The target is a bacterial polymerase nucleotidyl transferase domain-containing protein, or possibly one domain of it: MIDLDTYQTQIADICKALAIKRLDLVGSAARDDFCPLDSDIDVLVEFEGSADLFHRYFELKARLEALFGKKVDVIQARAVKNPYVRKTIERDRILVYGA

The starting binder is a nanobody of 122 residues: QWQLVESGGGLVQAGGSLRLSCTASGFIFSRLYMGWYRQTAGNEREWVAAISPEGTPDYADSVKGRFTISRDNAKNTVYLQMNSLKPEDTAVYYCAALDPNGYGGWGILDYWGQGTPVTVSS

Co-folded model of the target and the binder:
Amino acid sequence: MIDLDTYQTQIADICKALAIKRLDLVGSAARDDFCPLDSDIDVLVEFEGSADLFHRYFELKARLEALFGKKVDVIQARAVKNPYVRKTIERDRILVYGA
Amino acid sequence: QWQLVESGGGLVQAGGSLRLSCTASGFIFSRLYMGWYRQTAGNEREWVAAISPEGTPDYADSVKGRFTISRDNAKNTVYLQMNSLKPEDTAVYYCAALDPNGYGGWGILDYWGQGTPVTVSS
């Protein structure tokens, strides 16, 4: 599992700047089998509103990649339609920012 | 399967023009946010321009007034008209798509082409 205490302040600043409503870790970054050398980081995002979404989405991805030094896949919760994928996400998600 | 295919890159002299195209297939194109990034060797990708589903463009400061992004939804294509080209515009240009509903229901929203190289000689 990735060390969230190290990054909490920087993640909060990024999320505030980009109007992120909620950010969670999912997948292997949220589990004990995380391998820092090989694993990508998956985050689940809820954006506040839809204004300027192209910039906010790609800027979030870029800033998190710079912060973690790893590839980050950004997943939007409302875009997950497969019920088995939704169950897996809900099982593994760890709140990082927001309500 | 989705696909993004860039074309129109090449070699051009400074002060010249190029028009890049990116054709999208396998998407509902009218809902996509489309954009362009560029990358020089050893550097991170740099945002260049974006266009909303409604046709509202936005540009990086370094290209404002020289580049124009447009879209043709009937052809599933976005264009980047690059005028007054400078040697510093030399890069591989990547088409990017943001699908706000996610392709295939997997929750991932961003999709990238393979890139088209642009070289601006002095």
């Amino acid at each position: 599992m990735i060390d969230l205490d190290t990054y909490q302040t920087q993640i909060a600043d990024i999320c505030k700047a980009l109007a992120i409503k909620r950010l969670d870790l999912v997948g292997s970054a949220a589990r004990d089998d995380f391998c820092p050398l090989d694993s990508d980081i998956d985050v689940l995002v809820e954006f506040e509103g839809s204004a300027d979404l192209f910039h906010r989405y790609f800027e979030l991805k870029a800033r998190l990649e710079a912060l973690f030094g790893k590839k980050v896949d950004v997943i939007q919760a409302r875009a997950v339609k497969n019920p088995y994928v939704r169950k897996t996400i809900e099982r593994d998600r760890i709140l990082v920012y927001g309500a | 399967q989705w696909q993004l295919v860039e074309s129109g890159g090449g070699l051009v002299q400074a002060g010249g023009s190029l028009r890049l195209s990116c054709t999208a297939s396998g998407f509902i194109f009218s809902r996509l946010y489309m954009g362009w990034y560029r990358q020089t060797a050893g550097n991170e990708r740099e945002w260049v321009a974006a266009i909303s589903p409604e046709g509202t463009p936005d540009y990086a400061d370094s290209v404002k007034g020289r580049f124009t992004i447009s879209r043709d939804n009937a052809k599933n294509t976005v264009y980047l008209q690059m005028n007054s080209l400078k040697p510093e515009d030399t890069a591989v240009y990547y088409c990017a798509a943001l699908d706000p509903n996610g392709y295939g229901g997997w929750g991932i929203l961003d999709y990238w082409g393979q890139g088209t190289p642009v070289t601006v000689s002095s």

The site spans several kinds of surface. A helical stretch of the target carries Leu53 and the aromatic Phe54, Tyr57 and Phe58, flanked by Asp52 and Lys61. Strands contribute Asp42 and the run from Asp73 to Gln76, with Ala79, Val80 and Val85 further along the chain. Both chains are numbered sequentially, without an antibody numbering scheme. Every structure and binding outcome here is computed rather than measured.

Round 1 tries G35A, adding a methyl group in the nanobody's CDR1. By the model's reckoning, the variant is a weaker binder than the start. Neither can be placed reliably on the target, so there are no contacts to explain the difference.

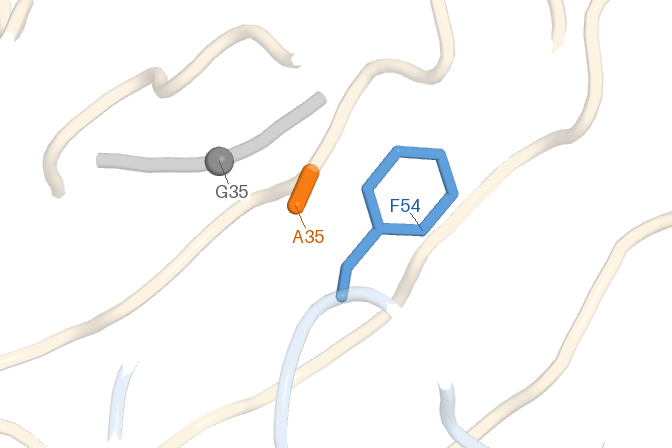
G35A beside target Phe54, with the old side chain in gray, the new one in orange and target residues in blue. Throughout, dashed lines are the polar contacts of just the one model drawn; only those that persist from model to model count as bonds in the text.

Round 2 makes the substitution D110L in CDR3, and the predicted interaction is undermined. An acid gives way to a hydrocarbon of similar size, but with both binding modes uncertain, the cause stays open.

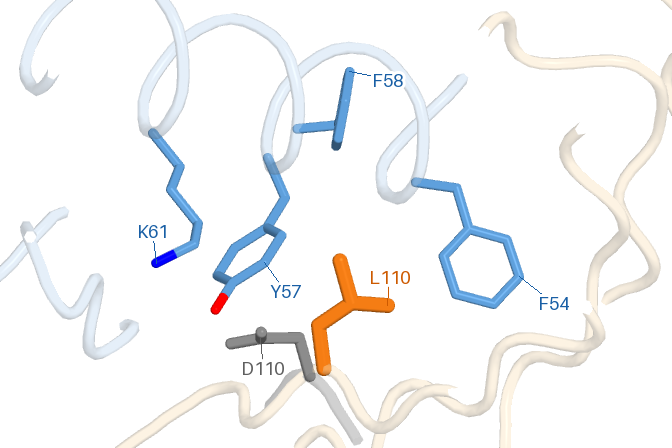
D110L with target Phe54, Tyr57, Phe58 and Lys61.

In round 3, grafting G102L onto the starting design loosens its modelled grip. Leucine allows the CDR3 backbone fewer shapes than glycine does, which might matter, though there is again no trustworthy complex to inspect.

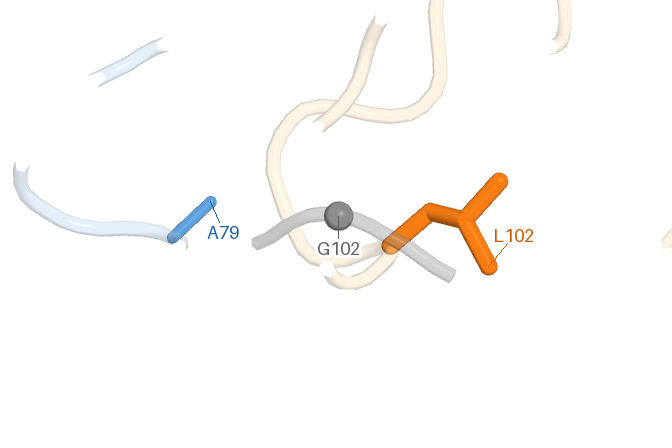
G102L near target Ala79.

Round 4 lengthens a CDR2 acid by one carbon with D58E. The model rates this a stronger binder, making it the best design so far. The nanobody now takes up a well-defined position, with its Glu58 against target Asp52. Neighbouring negative charges should repel, so this contact does not readily explain the gain.

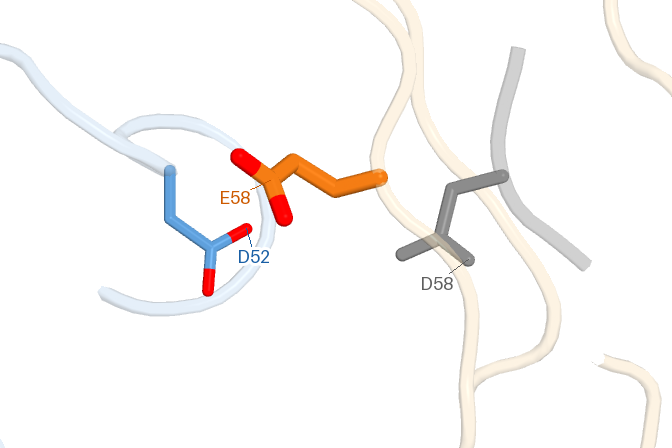
D58E beside target Asp52.

Round 5 adds L109Y to the Glu58 design, and the computed interaction suffers. Leu109 in CDR3 rests against target Tyr57 and Gln76, whereas the tyrosine variant cannot be placed with confidence. A longer, rigid ring may fit that spot less easily.

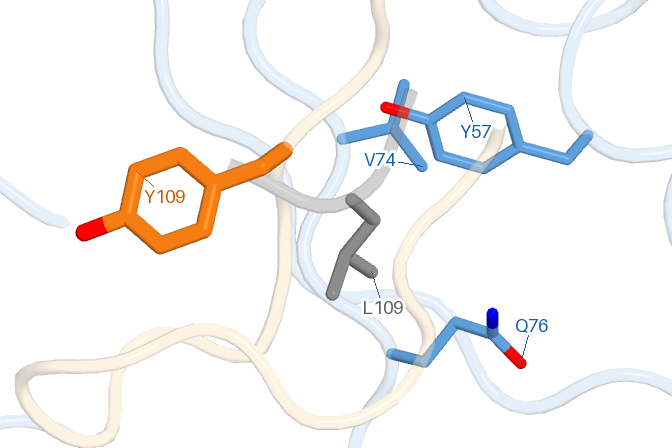
L109Y with target Tyr57, Val74 and Gln76.

Round 6 revisits D110L, now with Glu58 present, and it greatly loosens the predicted grip. This time there are contacts to read: the binder's Asp110 hydrogen-bonds to target Tyr57 and lies against Tyr57, Phe58 and Lys61. Leucine cannot make that bond or complement the lysine's charge, a plausible reason why the binding mode becomes uncertain.

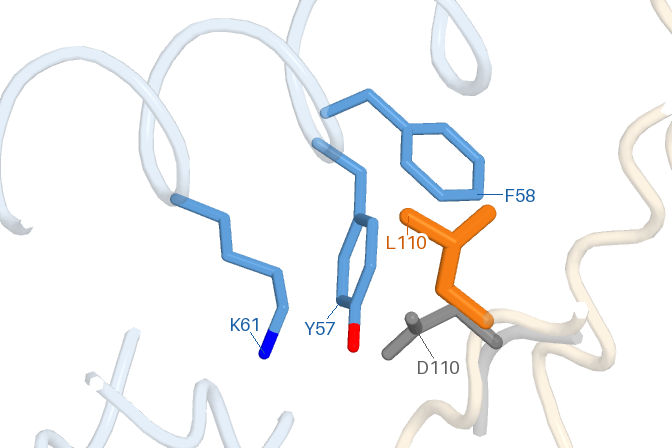
D110L laid onto the earlier design's pose, with target Tyr57, Phe58 and Lys61.

Round 7 tests A97I, which the model judges a far weaker binder. Ala97, at the base of CDR3, only grazes target Phe54 and Phe58. With isoleucine no reliable complex emerges, perhaps because its branched bulk disturbs how the loop sits.

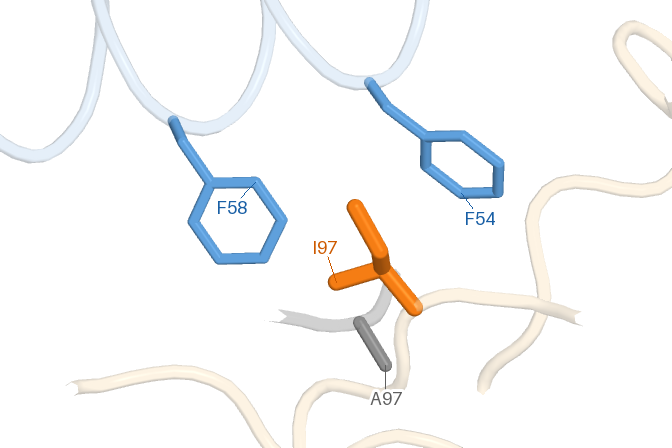
A97I with target Phe54 and Phe58.

With A50V in round 8, the predicted interaction is badly undermined. Ala50 in CDR2 sits directly against target Phe54, and the valine variant has no settled placement. The likely reading is that the ring leaves room for a methyl group and little more.

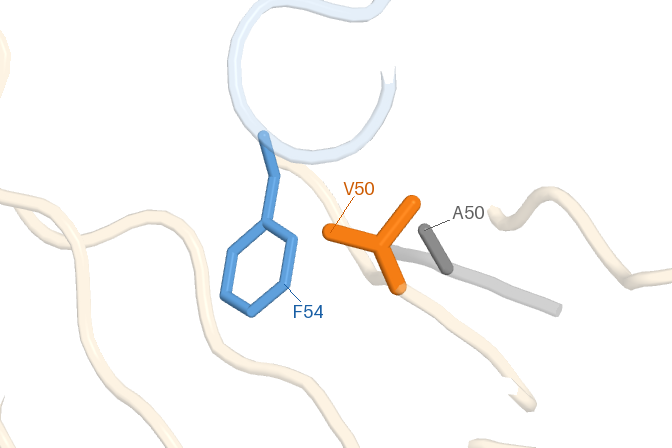
A50V beside target Phe54.

In round 9, grafting P100M onto the best design so far greatly improves its modelled grip, and the substitution is kept. Pro100 in CDR3 only brushes target Gln76, Arg78 and Ala79, while methionine reaches target Phe47.

The effects spread. Binder Ile108 now meets target Tyr57 and Gln76, and binder Tyr37 gains a hydrogen bond to target Glu59. Meanwhile, binder Leu98 and Leu109 lose touch with target Leu53 and Tyr57, respectively. Removing proline's backbone constraint may let the loop resettle, in addition to supplying a longer nonpolar side chain.

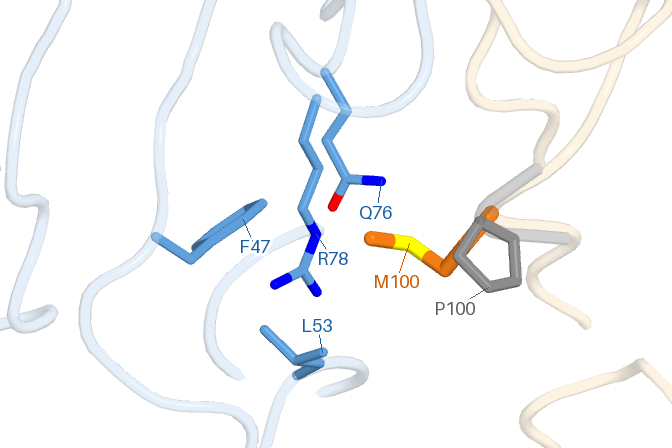
P100M with target Phe47, Leu53, Gln76 and Arg78.

Round 10 brings G35W to the Met100 design, and by the model's reckoning it binds far more weakly. The binder's Gly35 makes only glancing contact with target Phe54, but light contact need not mean spare room. Tryptophan leaves the complex ill-defined, probably through crowding.

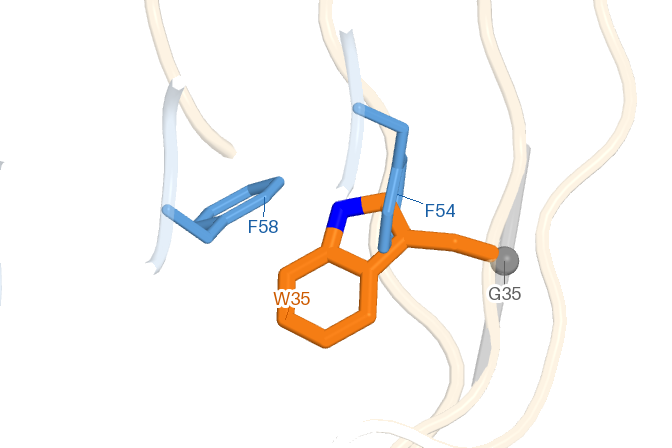
G35W laid onto the earlier design's pose, with target Phe54 and Phe58.

Round 11 combines L98V, W106M and G107K in CDR3. Together they reinforce the predicted interaction, and all three carry forward. Val98 keeps leucine's contacts with target Phe54, Tyr57 and Phe58. Met106 touches target Val85 but gives up tryptophan's contacts with Ile75 and Val80. Where Gly107 had no consistent partner, Lys107 forms salt bridges with target Asp42 and Asp73. Elsewhere, the bond from binder Tyr37 to target Glu59 disappears.

A positive charge facing two acids is an attractive explanation for the gain, but no variant separates it from the other substitutions.

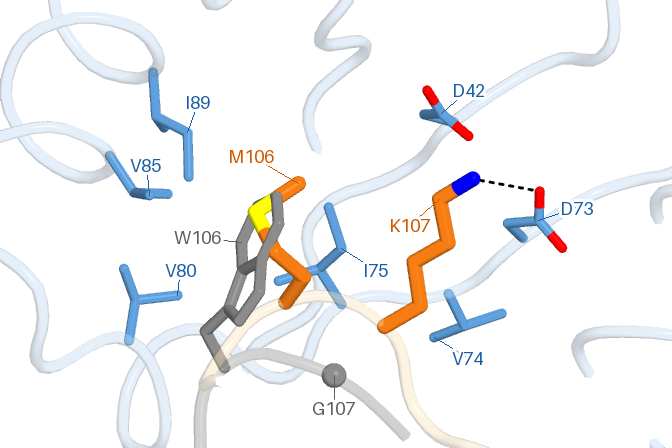
W106M and G107K with target residues including Asp42, Asp73, Ile75, Val80 and Val85.

In round 12, adding V98L, M106Y and I108V leaves the modelled grip about the same, so the round 11 design stays. Leu98 meets the same aromatic trio as valine, and Tyr106 reaches target Ile75 as well as Val85. Val108 loses contact with target Gln76 but keeps a backbone-to-backbone hydrogen bond with Val74, while binder Met100 parts from target Leu53. These small gains and losses may cancel, or each may matter little.

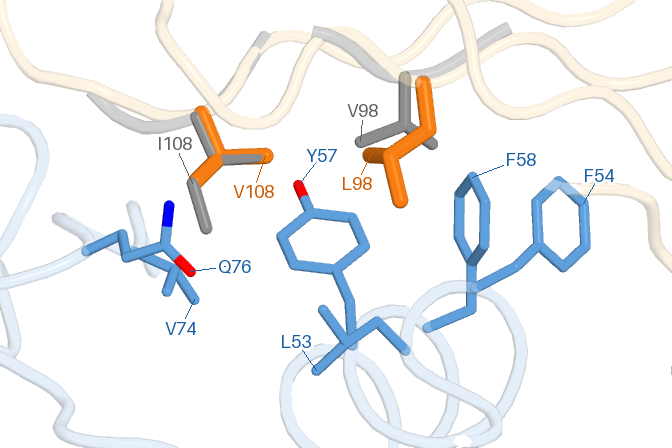
I108V and V98L with target residues including Phe54, Tyr57, Phe58, Val74 and Gln76.

Round 13 returns to G35A, and the model finds it a far weaker binder than the best design so far. Gly35 still just skims target Phe54, yet a single added methyl is enough to make the placement unreliable. Since alanine and tryptophan both fare poorly, the position seems to need either glycine's tiny size or its backbone freedom.

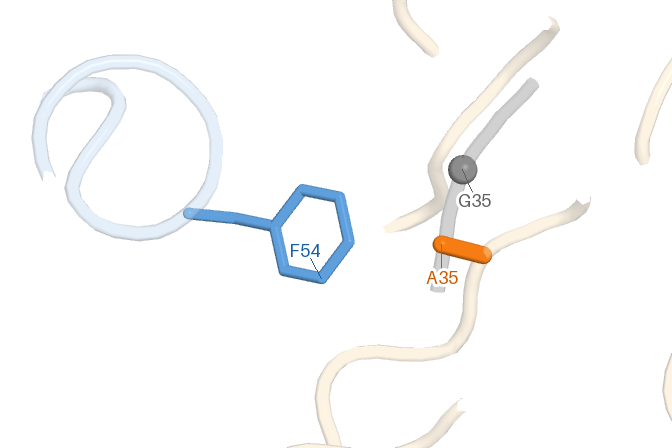
G35A beside target Phe54.

Round 14's M100F leaves the computed interaction essentially undisturbed, and methionine is retained. In the best design so far, Met100 lies against target Leu53 and Tyr57, and its backbone hydrogen-bonds to Gln76. Phenylalanine keeps the packing and loses that bond, while binder Met106 gains a backbone bond to the same glutamine. Either large nonpolar side chain appears to serve.

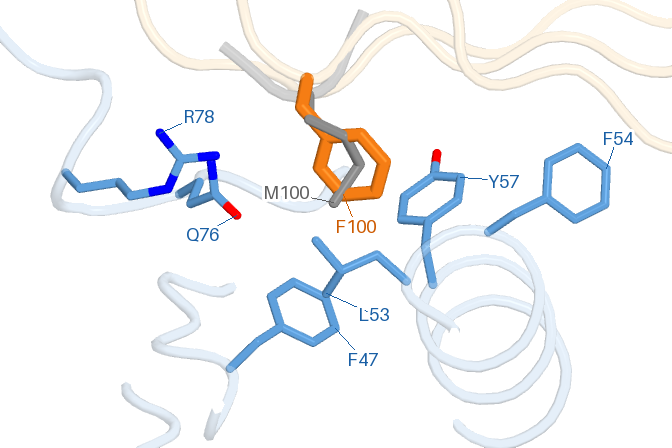
M100F with target residues including Phe47, Leu53, Tyr57 and Gln76.

In round 15, grafting on A96L sharply loosens the predicted grip. Alanine and leucine at this CDR3 position both contact target Phe54 and Phe58, and binder Tyr37 even regains its bond to target Glu59. The contacts do not account for the drop, although strain from the larger side chain is a possibility.

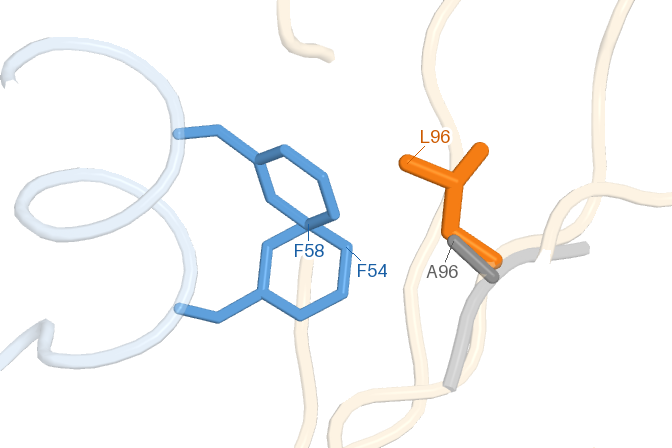
A96L with target Phe54 and Phe58.

Round 16 bundles G35F, V98Y and D110E, giving what the model considers a far weaker binder. All three enlarge binder residues facing the target's aromatic helix: Gly35 by Phe54, Val98 against all three rings, and Asp110 bonded to Tyr57. No dependable binding mode remains. Earlier rounds make G35F a suspect, but the blame cannot be assigned to one substitution.

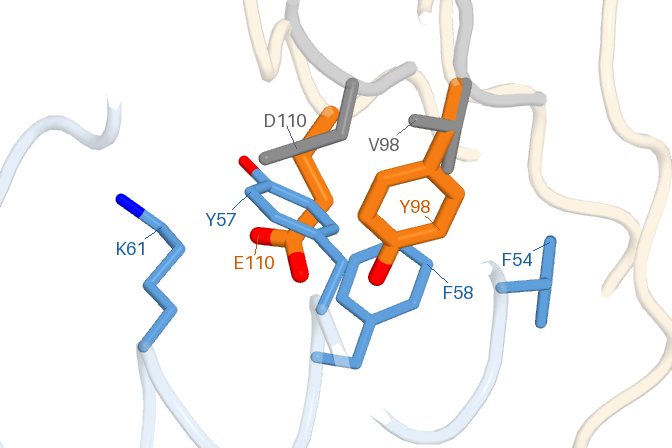
V98Y and D110E laid onto the earlier design's pose, with target Phe54, Tyr57, Phe58 and Lys61.

Round 17 tries D110F, and the predicted interaction is severely undermined. The binder's Asp110 touches target Tyr57 and Phe58 and hydrogen-bonds to the tyrosine, while the phenylalanine variant finds no convincing position. As with leucine, the result suggests that this spot needs a polar partner despite its aromatic surroundings.

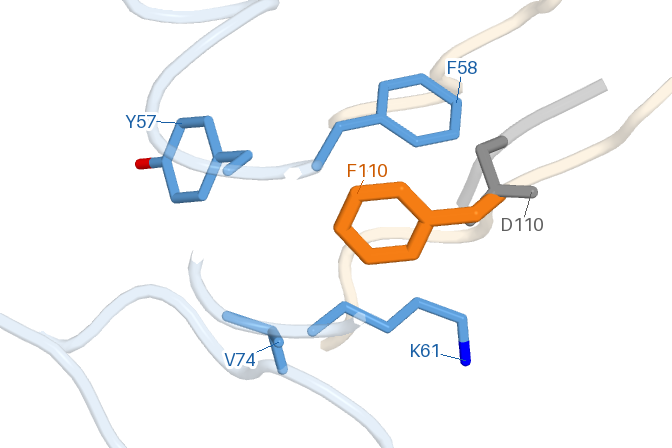
D110F with target Tyr57, Phe58, Lys61 and Val74.

The best design overall is the one from round 11, carrying D58E, L98V, P100M, W106M and G107K. It is predicted to bind far better than the start, with a confidently modelled interface. Its sequence is: QWQLVESGGGLVQAGGSLRLSCTASGFIFSRLYMGWYRQTAGNEREWVAAISPEGTPEYADSVKGRFTISRDNAKNTVYLQMNSLKPEDTAVYYCAAVDMNGYGGMKILDYWGQGTPVTVSS

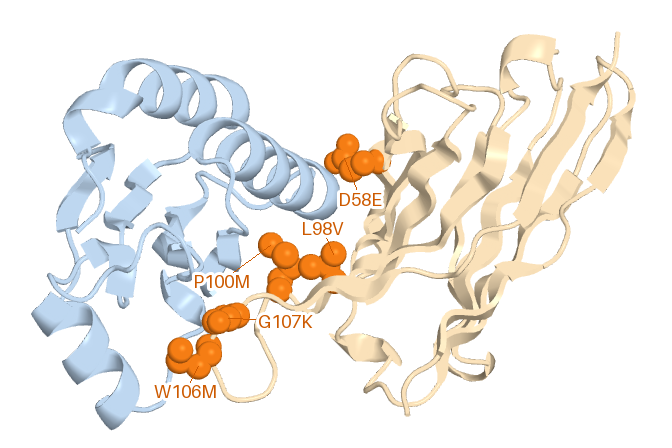
The whole final complex, with the target in pale blue, the binder in pale orange and the side chains that differ from the start as orange spheres.

What the predictions favor against this target is a close fit around its Phe54, Tyr57 and Phe58. The binder supplies aromatic walls through Tyr33, Tyr37, Trp47 and Trp112, none of which is varied here, along with valine or leucine at 98. Among them it does best with small residues: glycine at 35 and alanine at 50, 96 and 97. Aspartate is favored at 110, where it hydrogen-bonds to target Tyr57, and methionine or phenylalanine at 100.

Along the target's strands, the favored design pairs the backbone of its residue 108 with target Val74, offers Lys107 to target Asp42 and Asp73, and rests Met106 on nearby Val85, though the separate worth of each is untested. At binder position 58, glutamate is preferred to aspartate for reasons the contacts leave unclear. The predictions argue against proline at 100, tyrosine at 109, a hydrophobic residue at 110, and added bulk at the small positions around the target's aromatic rings.